Side-chain changes in a minibinder for a type III secretion chaperone

A phenylalanine at the end of a strand, next to an aspartate, stood out in a site built from helices, loops and that strand. The site belonged to the target, a type III secretion system chaperone from Pseudochelatococcus lubricantis.

Target sequence: MSTLADPTFLFSEFGRKLGLPDLKLDDNNAIRLTFDDIVIDAQYDPDKRHLILLSVIGNLPAAVDTERYANLLEVNLAGLLVGTGAIGLDRQENRLIYADHLSFEGLEQAAFEEFFRQSVNVAEAWRNLISSREFTADARPDAVSAGEQLASLRV

Starting minibinder, 71 residues: SNRRYLELIFFRPAGIIIQVAEDEDGNIIYTVYEREDPEDEDPGAPKVEVDVIDDNDDPDEVIARILEEYG

Structure prediction before any mutation:
Amino acid sequence: MSTLADPTFLFSEFGRKLGLPDLKLDDNNAIRLTFDDIVIDAQYDPDKRHLILLSVIGNLPAAVDTERYANLLEVNLAGLLVGTGAIGLDRQENRLIYADHLSFEGLEQAAFEEFFRQSVNVAEAWRNLISSREFTADARPDAVSAGEQLASLRV
Amino acid sequence: SNRRYLELIFFRPAGIIIQVAEDEDGNIIYTVYEREDPEDEDPGAPKVEVDVIDDNDDPDEVIARILEEYG
């Protein structure tokens, strides 16, 4: 059993399973992976020994009301009951961003690879929510139903 | 080997993988792979390089053309 989680080794083995030799972080300890229309940006922080993951979900409508923000927060809370990732708002670009992190302390290869798979699934669920007719119309989204969808994806 | 990695794109419906990199001269290079057996779900299933494109047009437009041709 190895207790030494090394980003070079973890990414190399991940790449081998994807059929891509030499998958590695760049000179800034960063990598971008795109799965269909879901973009995952990840950066390793060697001081904290964790990987920070960000996925830009999409732009919010130009005039998002207080009820829409409250619904996003309700869904976010439901997601945090079953996982560690959360949304945030980039106000400069008015974009919803999904963020998570992965500690490399005692991290096994299978858990490393599962983190990316689950992150893509969750990002896709957030994309579906903010693209839905319920969210983009003036009607309030059904926060309970959306939260249940996100919780199911993370379980 | 002198390339700076920019992006790796998995287009799962068609089994297409695009590696986007920038060489030392600033040229954007797209290496296109196809999975050899689209029904083989083994993560290590072989793939083959089917194209290498040196094109400095807008990357979104280049990627769209690649996906139109191979997807």

Every structure and effect described here was computed by modelling the complex, and none was measured. The starting design, for which no reliable binding position was found, served as the first lead.

1. With Pro13Ala and Ile17Asp made in the binder, binding was predicted to be poorer. Neither design could be placed reliably on the target, so contacts offered no explanation. Loosening a loop or putting a charge on the second strand may have hurt.

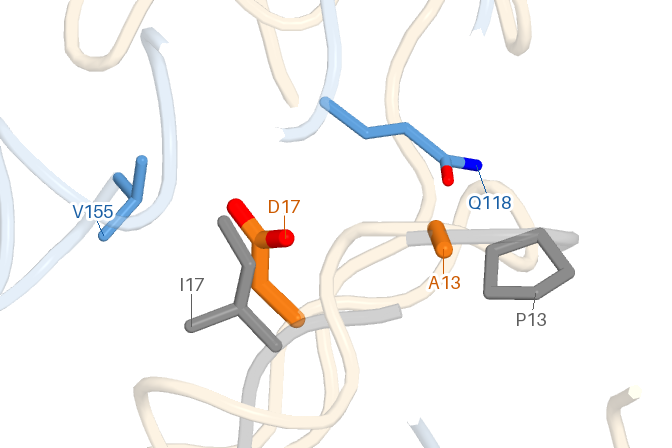
Pro13Ala and Ile17Asp, with the old binder laid onto the new pose, old side chains gray, new ones orange, and target Gln118 and Val155 blue. Throughout, dashed lines are the polar contacts of just the one model drawn; some don't hold up in repeat predictions, and the text doesn't count them.

2. Next came Tyr5Phe, and the prediction was essentially unchanged binding. Removing the hydroxyl from this first-strand residue left the binder's placement uncertain, and the starting design remained the current lead.

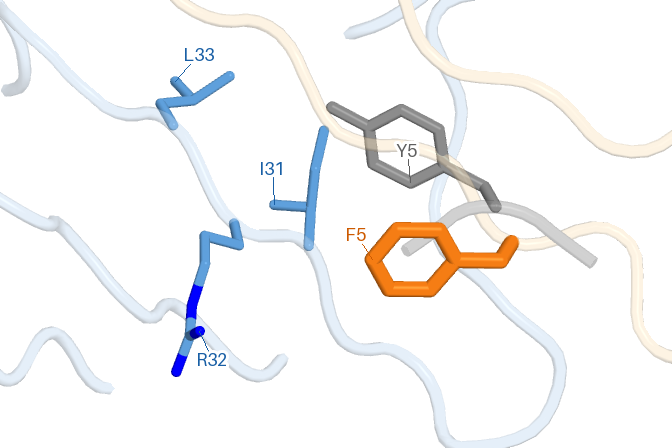
Tyr5Phe, with target Ile31, Arg32 and Leu33.

3. The Phe10Val variant was expected to bind more weakly than the current lead. A large ring on the first strand became a small branched group. Lost hydrophobic surface was a possible cause, but there was no dependable pose to check.

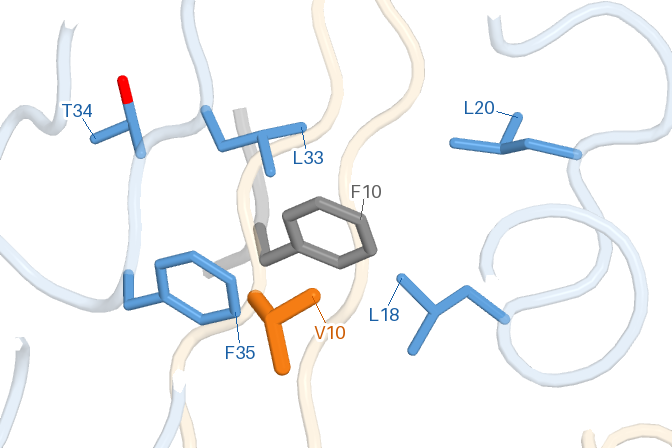
Phe10Val, with target Leu18, Leu20, Leu33, Thr34 and Phe35.

4. When Ile17Pro was made, modelled binding was poorer. The placement stayed unresolved, although proline lacks a backbone amide hydrogen and may have disrupted the binder's second strand.

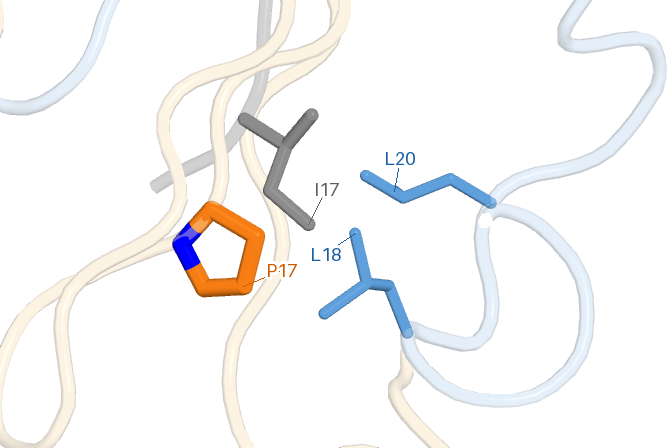
Ile17Pro, with target Leu18 and Leu20.

5. For Tyr5Leu, the prediction was enhanced binding, and this variant became the current lead. The binder now took a well-defined position, in which Leu5 only grazed target Lys24. So faint a contact hardly explained the gain. Since phenylalanine had made no difference here, a smaller, nonaromatic side chain may have let the first strand settle against the target.

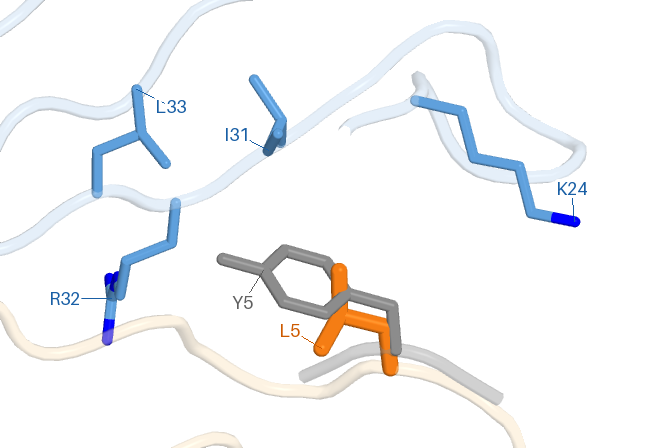
Tyr5Leu, with target Lys24, Ile31, Arg32 and Leu33.

6. The variant with Tyr33Phe and Lys47Tyr was expected to bind far more tightly, and both mutations were kept. On the third strand, Tyr33 had rested on target Leu20, while Phe33 also reached Pro21. On the fourth, Lys47 had lain against target Gly19, whereas Tyr47 packed against Leu18 and formed a backbone hydrogen bond with it. Binder Leu5 also met target Ile31. Less polar side chains plausibly suited this leucine-rich patch, though neither mutation could be credited alone.

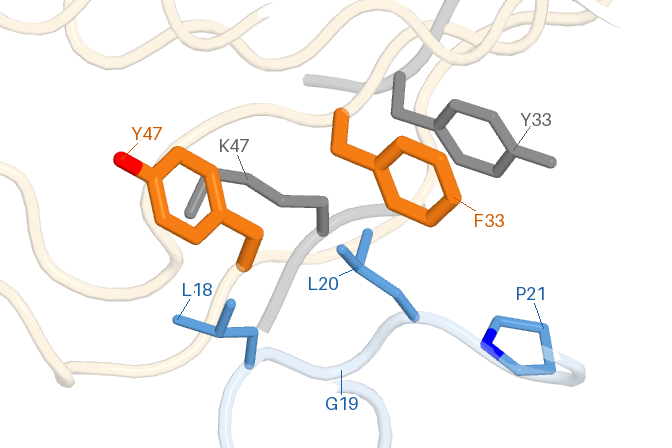
Tyr33Phe and Lys47Tyr, with target Leu18, Gly19, Leu20 and Pro21.

7. With Ile9Phe and Gly44Phe, binding was predicted to be better, and both joined the current lead. Position 9 contacted target Thr34 before and after. Loop residue Gly44 had only brushed target Lys17 and Leu18, but Phe44 nestled among Phe14, Leu18, Phe35, Phe116 and Arg117. Binder Asp42 also gained a salt bridge to Arg117. Filling a hydrophobic pocket seemed the likeliest explanation, although the mutations were not tested separately.

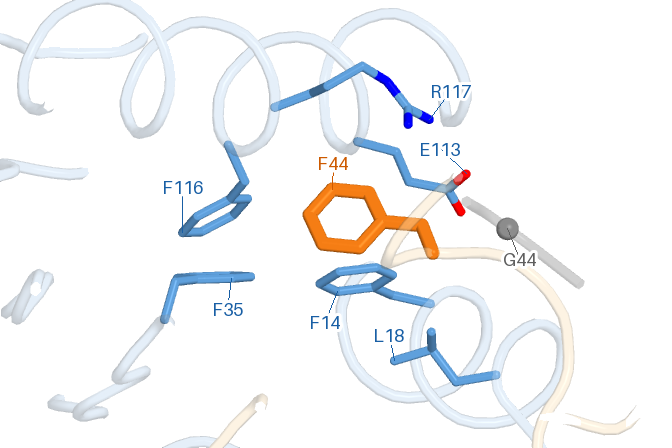
Gly44Phe, with target Phe14, Leu18, Phe35, Phe116 and Arg117.

8. Phe11Leu and Tyr47Glu came next, with a prediction of greatly reduced binding, and were dropped. Either residue at position 11 only skimmed target Asp36. Glu47 kept the backbone hydrogen bond to target Leu18 but lost the packing, suggesting that a carboxylate was a poor replacement for a ring there. A new contact between binder Phe10 and target Leu33 did not compensate.

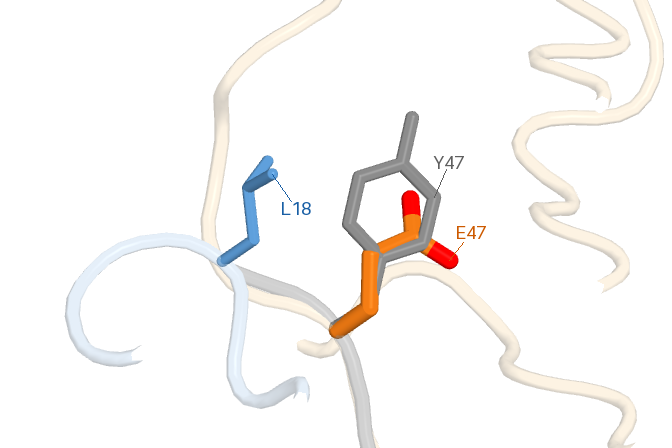
Tyr47Glu, with target Leu18.

9. The variant with Phe11Tyr and Arg12Glu was expected to bind more weakly than the current lead. Position 11 remained peripheral. In the adjoining loop, Glu12 preserved the packing and backbone hydrogen bond with target Asp36, but lost arginine's salt bridges to Asp36 and Glu124. Placing an acid near acids probably outweighed the added packing of binder Glu7 on target Thr34 and binder Phe9 on Asp36.

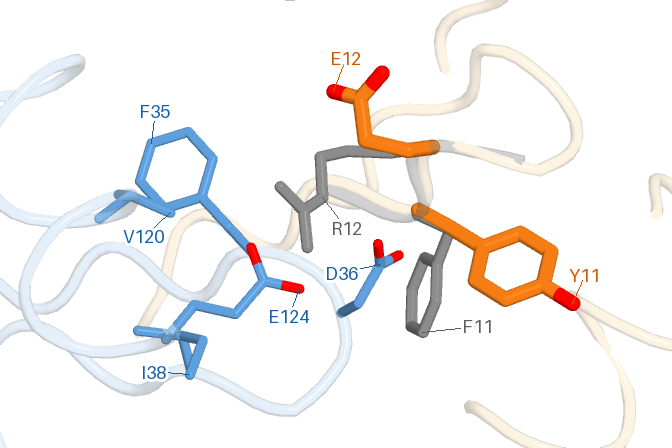
Phe11Tyr and Arg12Glu, with target Phe35, Asp36 and Glu124.

10. When Phe33Asn was made, predicted binding was comparable, and the current lead kept Phe33. Asparagine still touched target Leu20, which binder Gln19 now contacted too. An aromatic ring at position 33 therefore appeared dispensable.

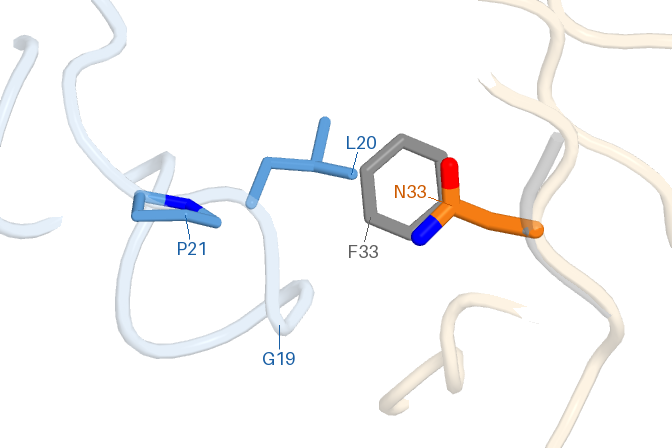
Phe33Asn, with target Gly19, Leu20 and Pro21.

11. For Asp42Trp, the prediction was sharply reduced binding, and it was not kept. Tryptophan lay against target Phe35 and Arg117, but the salt bridge to Arg117 was gone. Extra bulk in this loop apparently could not replace the charge pair.

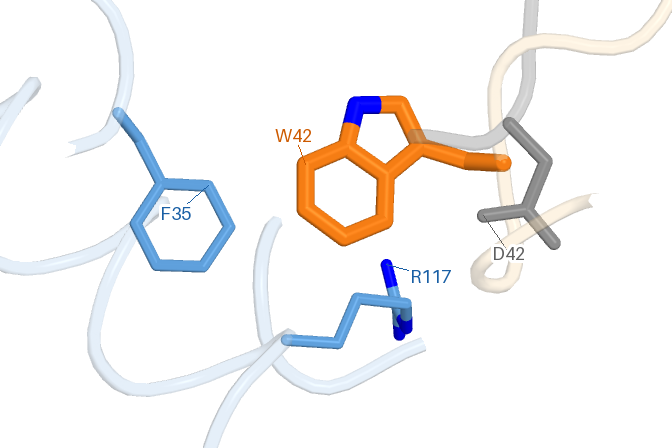
Asp42Trp, with target Phe35 and Arg117.

12. The variant with Phe11Tyr and Ile17Thr was expected to bind far more weakly than the current lead. Position 11 still grazed target Asp36, and position 17 still met Leu20. Elsewhere, binder Leu5 lost target Ile31, binder Leu8 lost Leu20, and binder Phe10 shifted from Leu18 to Leu20. The smaller, polar threonine may have unsettled this hydrophobic cluster, though Tyr11 could have contributed.

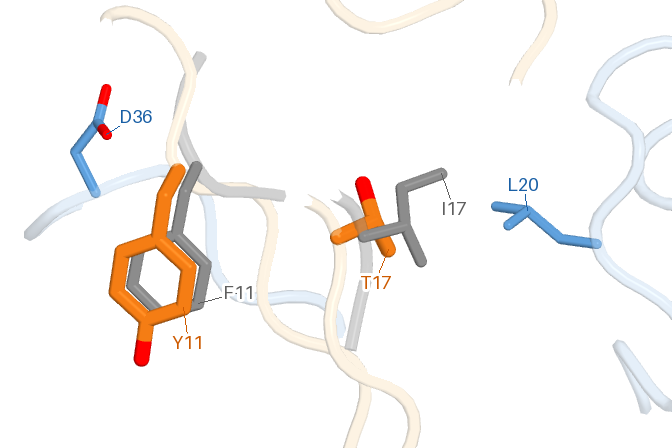
Phe11Tyr and Ile17Thr, with target Leu20 and Asp36.

13. With Phe9Asn and Phe33Tyr, modelled binding was much poorer, and the current lead stood. The binder sat differently, and Asn9 made no stable target contact where Phe9 had covered Thr34. Tyr33 retained target Leu20 and added Pro21. Because position 33 had tolerated asparagine, suspicion fell mainly on position 9, where asparagine offered less surface and suited a strand less well.

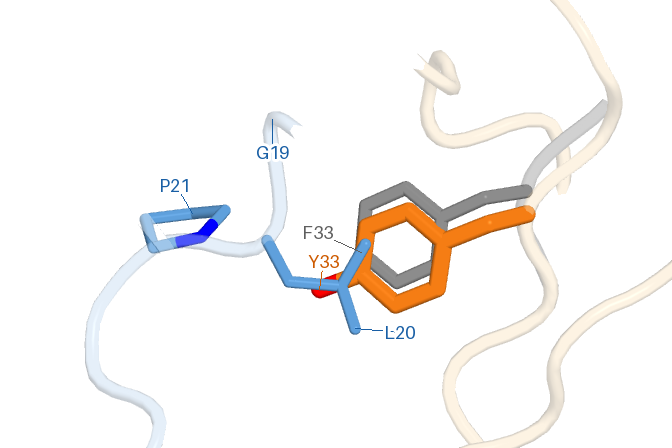
Phe33Tyr, with the old binder laid onto the new pose, and target Gly19, Leu20 and Pro21.

14. Leu8Phe and Asp42Asn followed, with a prediction of reduced binding, and were set aside. Phe8 kept leucine's contacts with target Leu20 and Leu33 and added Leu23, but its backbone lost the hydrogen bond to Arg32 while holding that to Thr34. Binder Leu5 and Glu7 also lost contacts along the target strand, although binder Leu6 reached target Lys24 and binder Gln19 bonded to target Asp22. Neutral Asn42 lost the salt bridge to target Arg117. Either disturbed strand pairing or the missing charge could have been responsible.

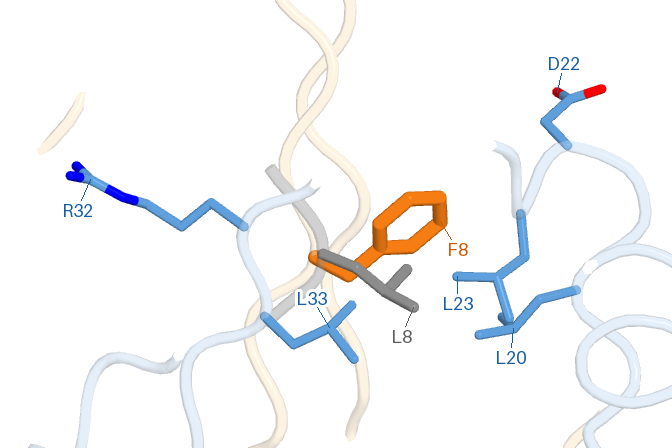
Leu8Phe, with target Leu20, Asp22, Leu23, Arg32 and Leu33.

15. The variant with Arg12Tyr and Phe33Leu was expected to bind far more weakly than the current lead. Tyr12 leaned on target Phe35, giving up all of arginine's interactions with Asp36 and Glu124. Leu33 kept target Leu20 and added Gly19, and binder Gln19 also reached Leu20. The lost polar interactions at position 12 seemed the likelier cause.

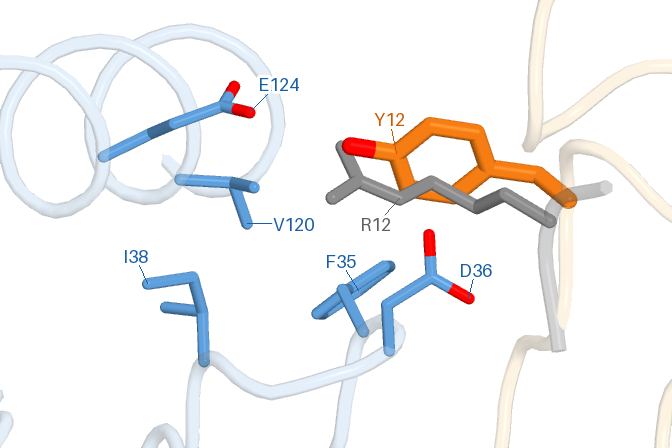
Arg12Tyr, with target Phe35, Asp36 and Glu124.

16. When Leu8Trp and Arg12Tyr were made, predicted binding was much poorer, and neither was kept. Trp8 left target Leu20 for Asp22, Leu23 and Ile31, retaining Leu33 but losing the backbone bond to Arg32. Binder Leu5 lost Ile31. Tyr12 touched target Phe35 and this time held on to Asp36, but without salt bridges. Excess bulk and lost charge may both have mattered.

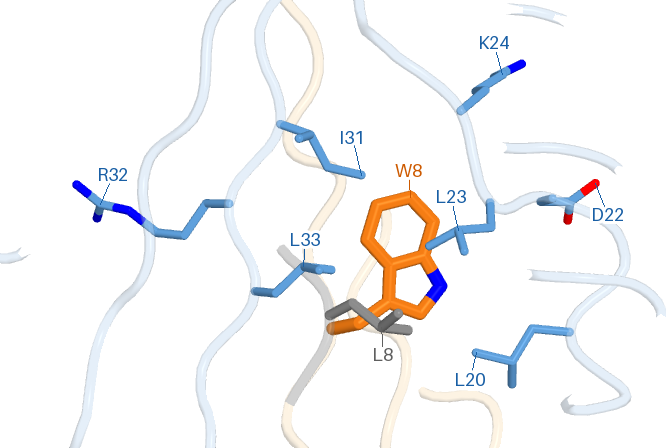
Leu8Trp, with target Leu20, Asp22, Leu23, Ile31, Arg32 and Leu33.

17. For Phe10Leu with Arg12Lys, the prediction was reduced binding, leaving the current lead unchanged. Leu10 kept its backbone bonds to target Thr34 and Asp36 and its contact with Phe35, but no longer reached Leu18. Lys12 retained the salt bridge to target Glu124 but not that to Asp36. Even these conservative mutations seemed to sacrifice useful reach.

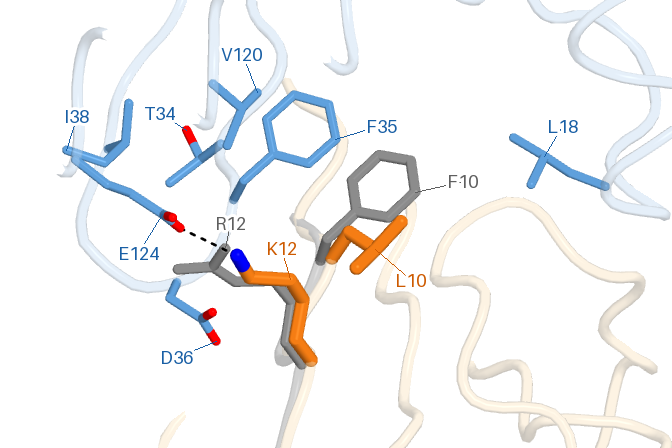
Phe10Leu and Arg12Lys, with target Leu18, Thr34, Phe35, Asp36 and Glu124.

18. The variant with Phe44Tyr and Ala45Asn was expected to bind far more weakly than the current lead, and could no longer be placed reliably. Phe44 had occupied the hydrophobic pocket, while Ala45 had only brushed target Leu18. Burying a hydroxyl may have been costly, or asparagine may have reshaped the loop, but there were no trustworthy contacts to decide between them.

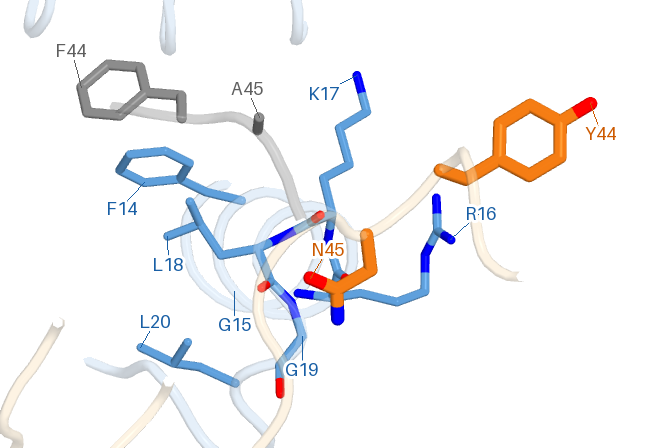
Phe44Tyr and Ala45Asn, with the variant laid onto the earlier design's pose, and target residues Phe14 through Leu20.

The best design overall was variant 7, carrying Tyr5Leu, Ile9Phe, Tyr33Phe, Gly44Phe and Lys47Tyr. It had a confidently modelled interface and was predicted to bind far better than the start.

Final sequence: SNRRLLELFFFRPAGIIIQVAEDEDGNIIYTVFEREDPEDEDPFAPYVEVDVIDDNDDPDEVIARILEEYG

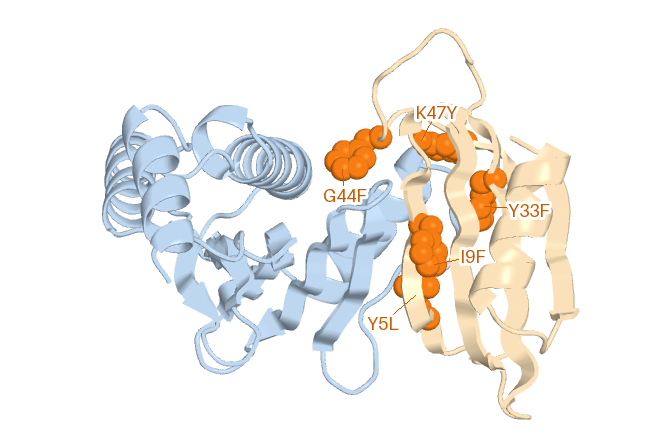
The whole final complex, with the target pale blue, the binder pale orange, and side chains that differ from the start as orange spheres.

The predictions favored a binder whose first strand paired with target Arg32, Thr34 and Asp36 through the backbone at positions 8 and 10. Along that strand, they preferred leucine at 5 and 8 and phenylalanine at 9 and 10. The target's hydrophobic surface was best matched by binder Phe44 in the pocket beside target Phe35, binder Tyr47 on target Leu18, and binder Ile17 on target Leu20. Position 33 tolerated a polar residue, and position 11 hardly engaged the target.

They also favored complementary charges, with binder Arg12 facing target Asp36 and Glu124, and binder Asp42 facing target Arg117. The changes to avoid were removing those charges, putting large rings at position 8, shrinking position 10, and adding polarity at 9, 17, 44 or 47. Many of these preferences came from paired mutations, so their assignment to single positions remained an inference.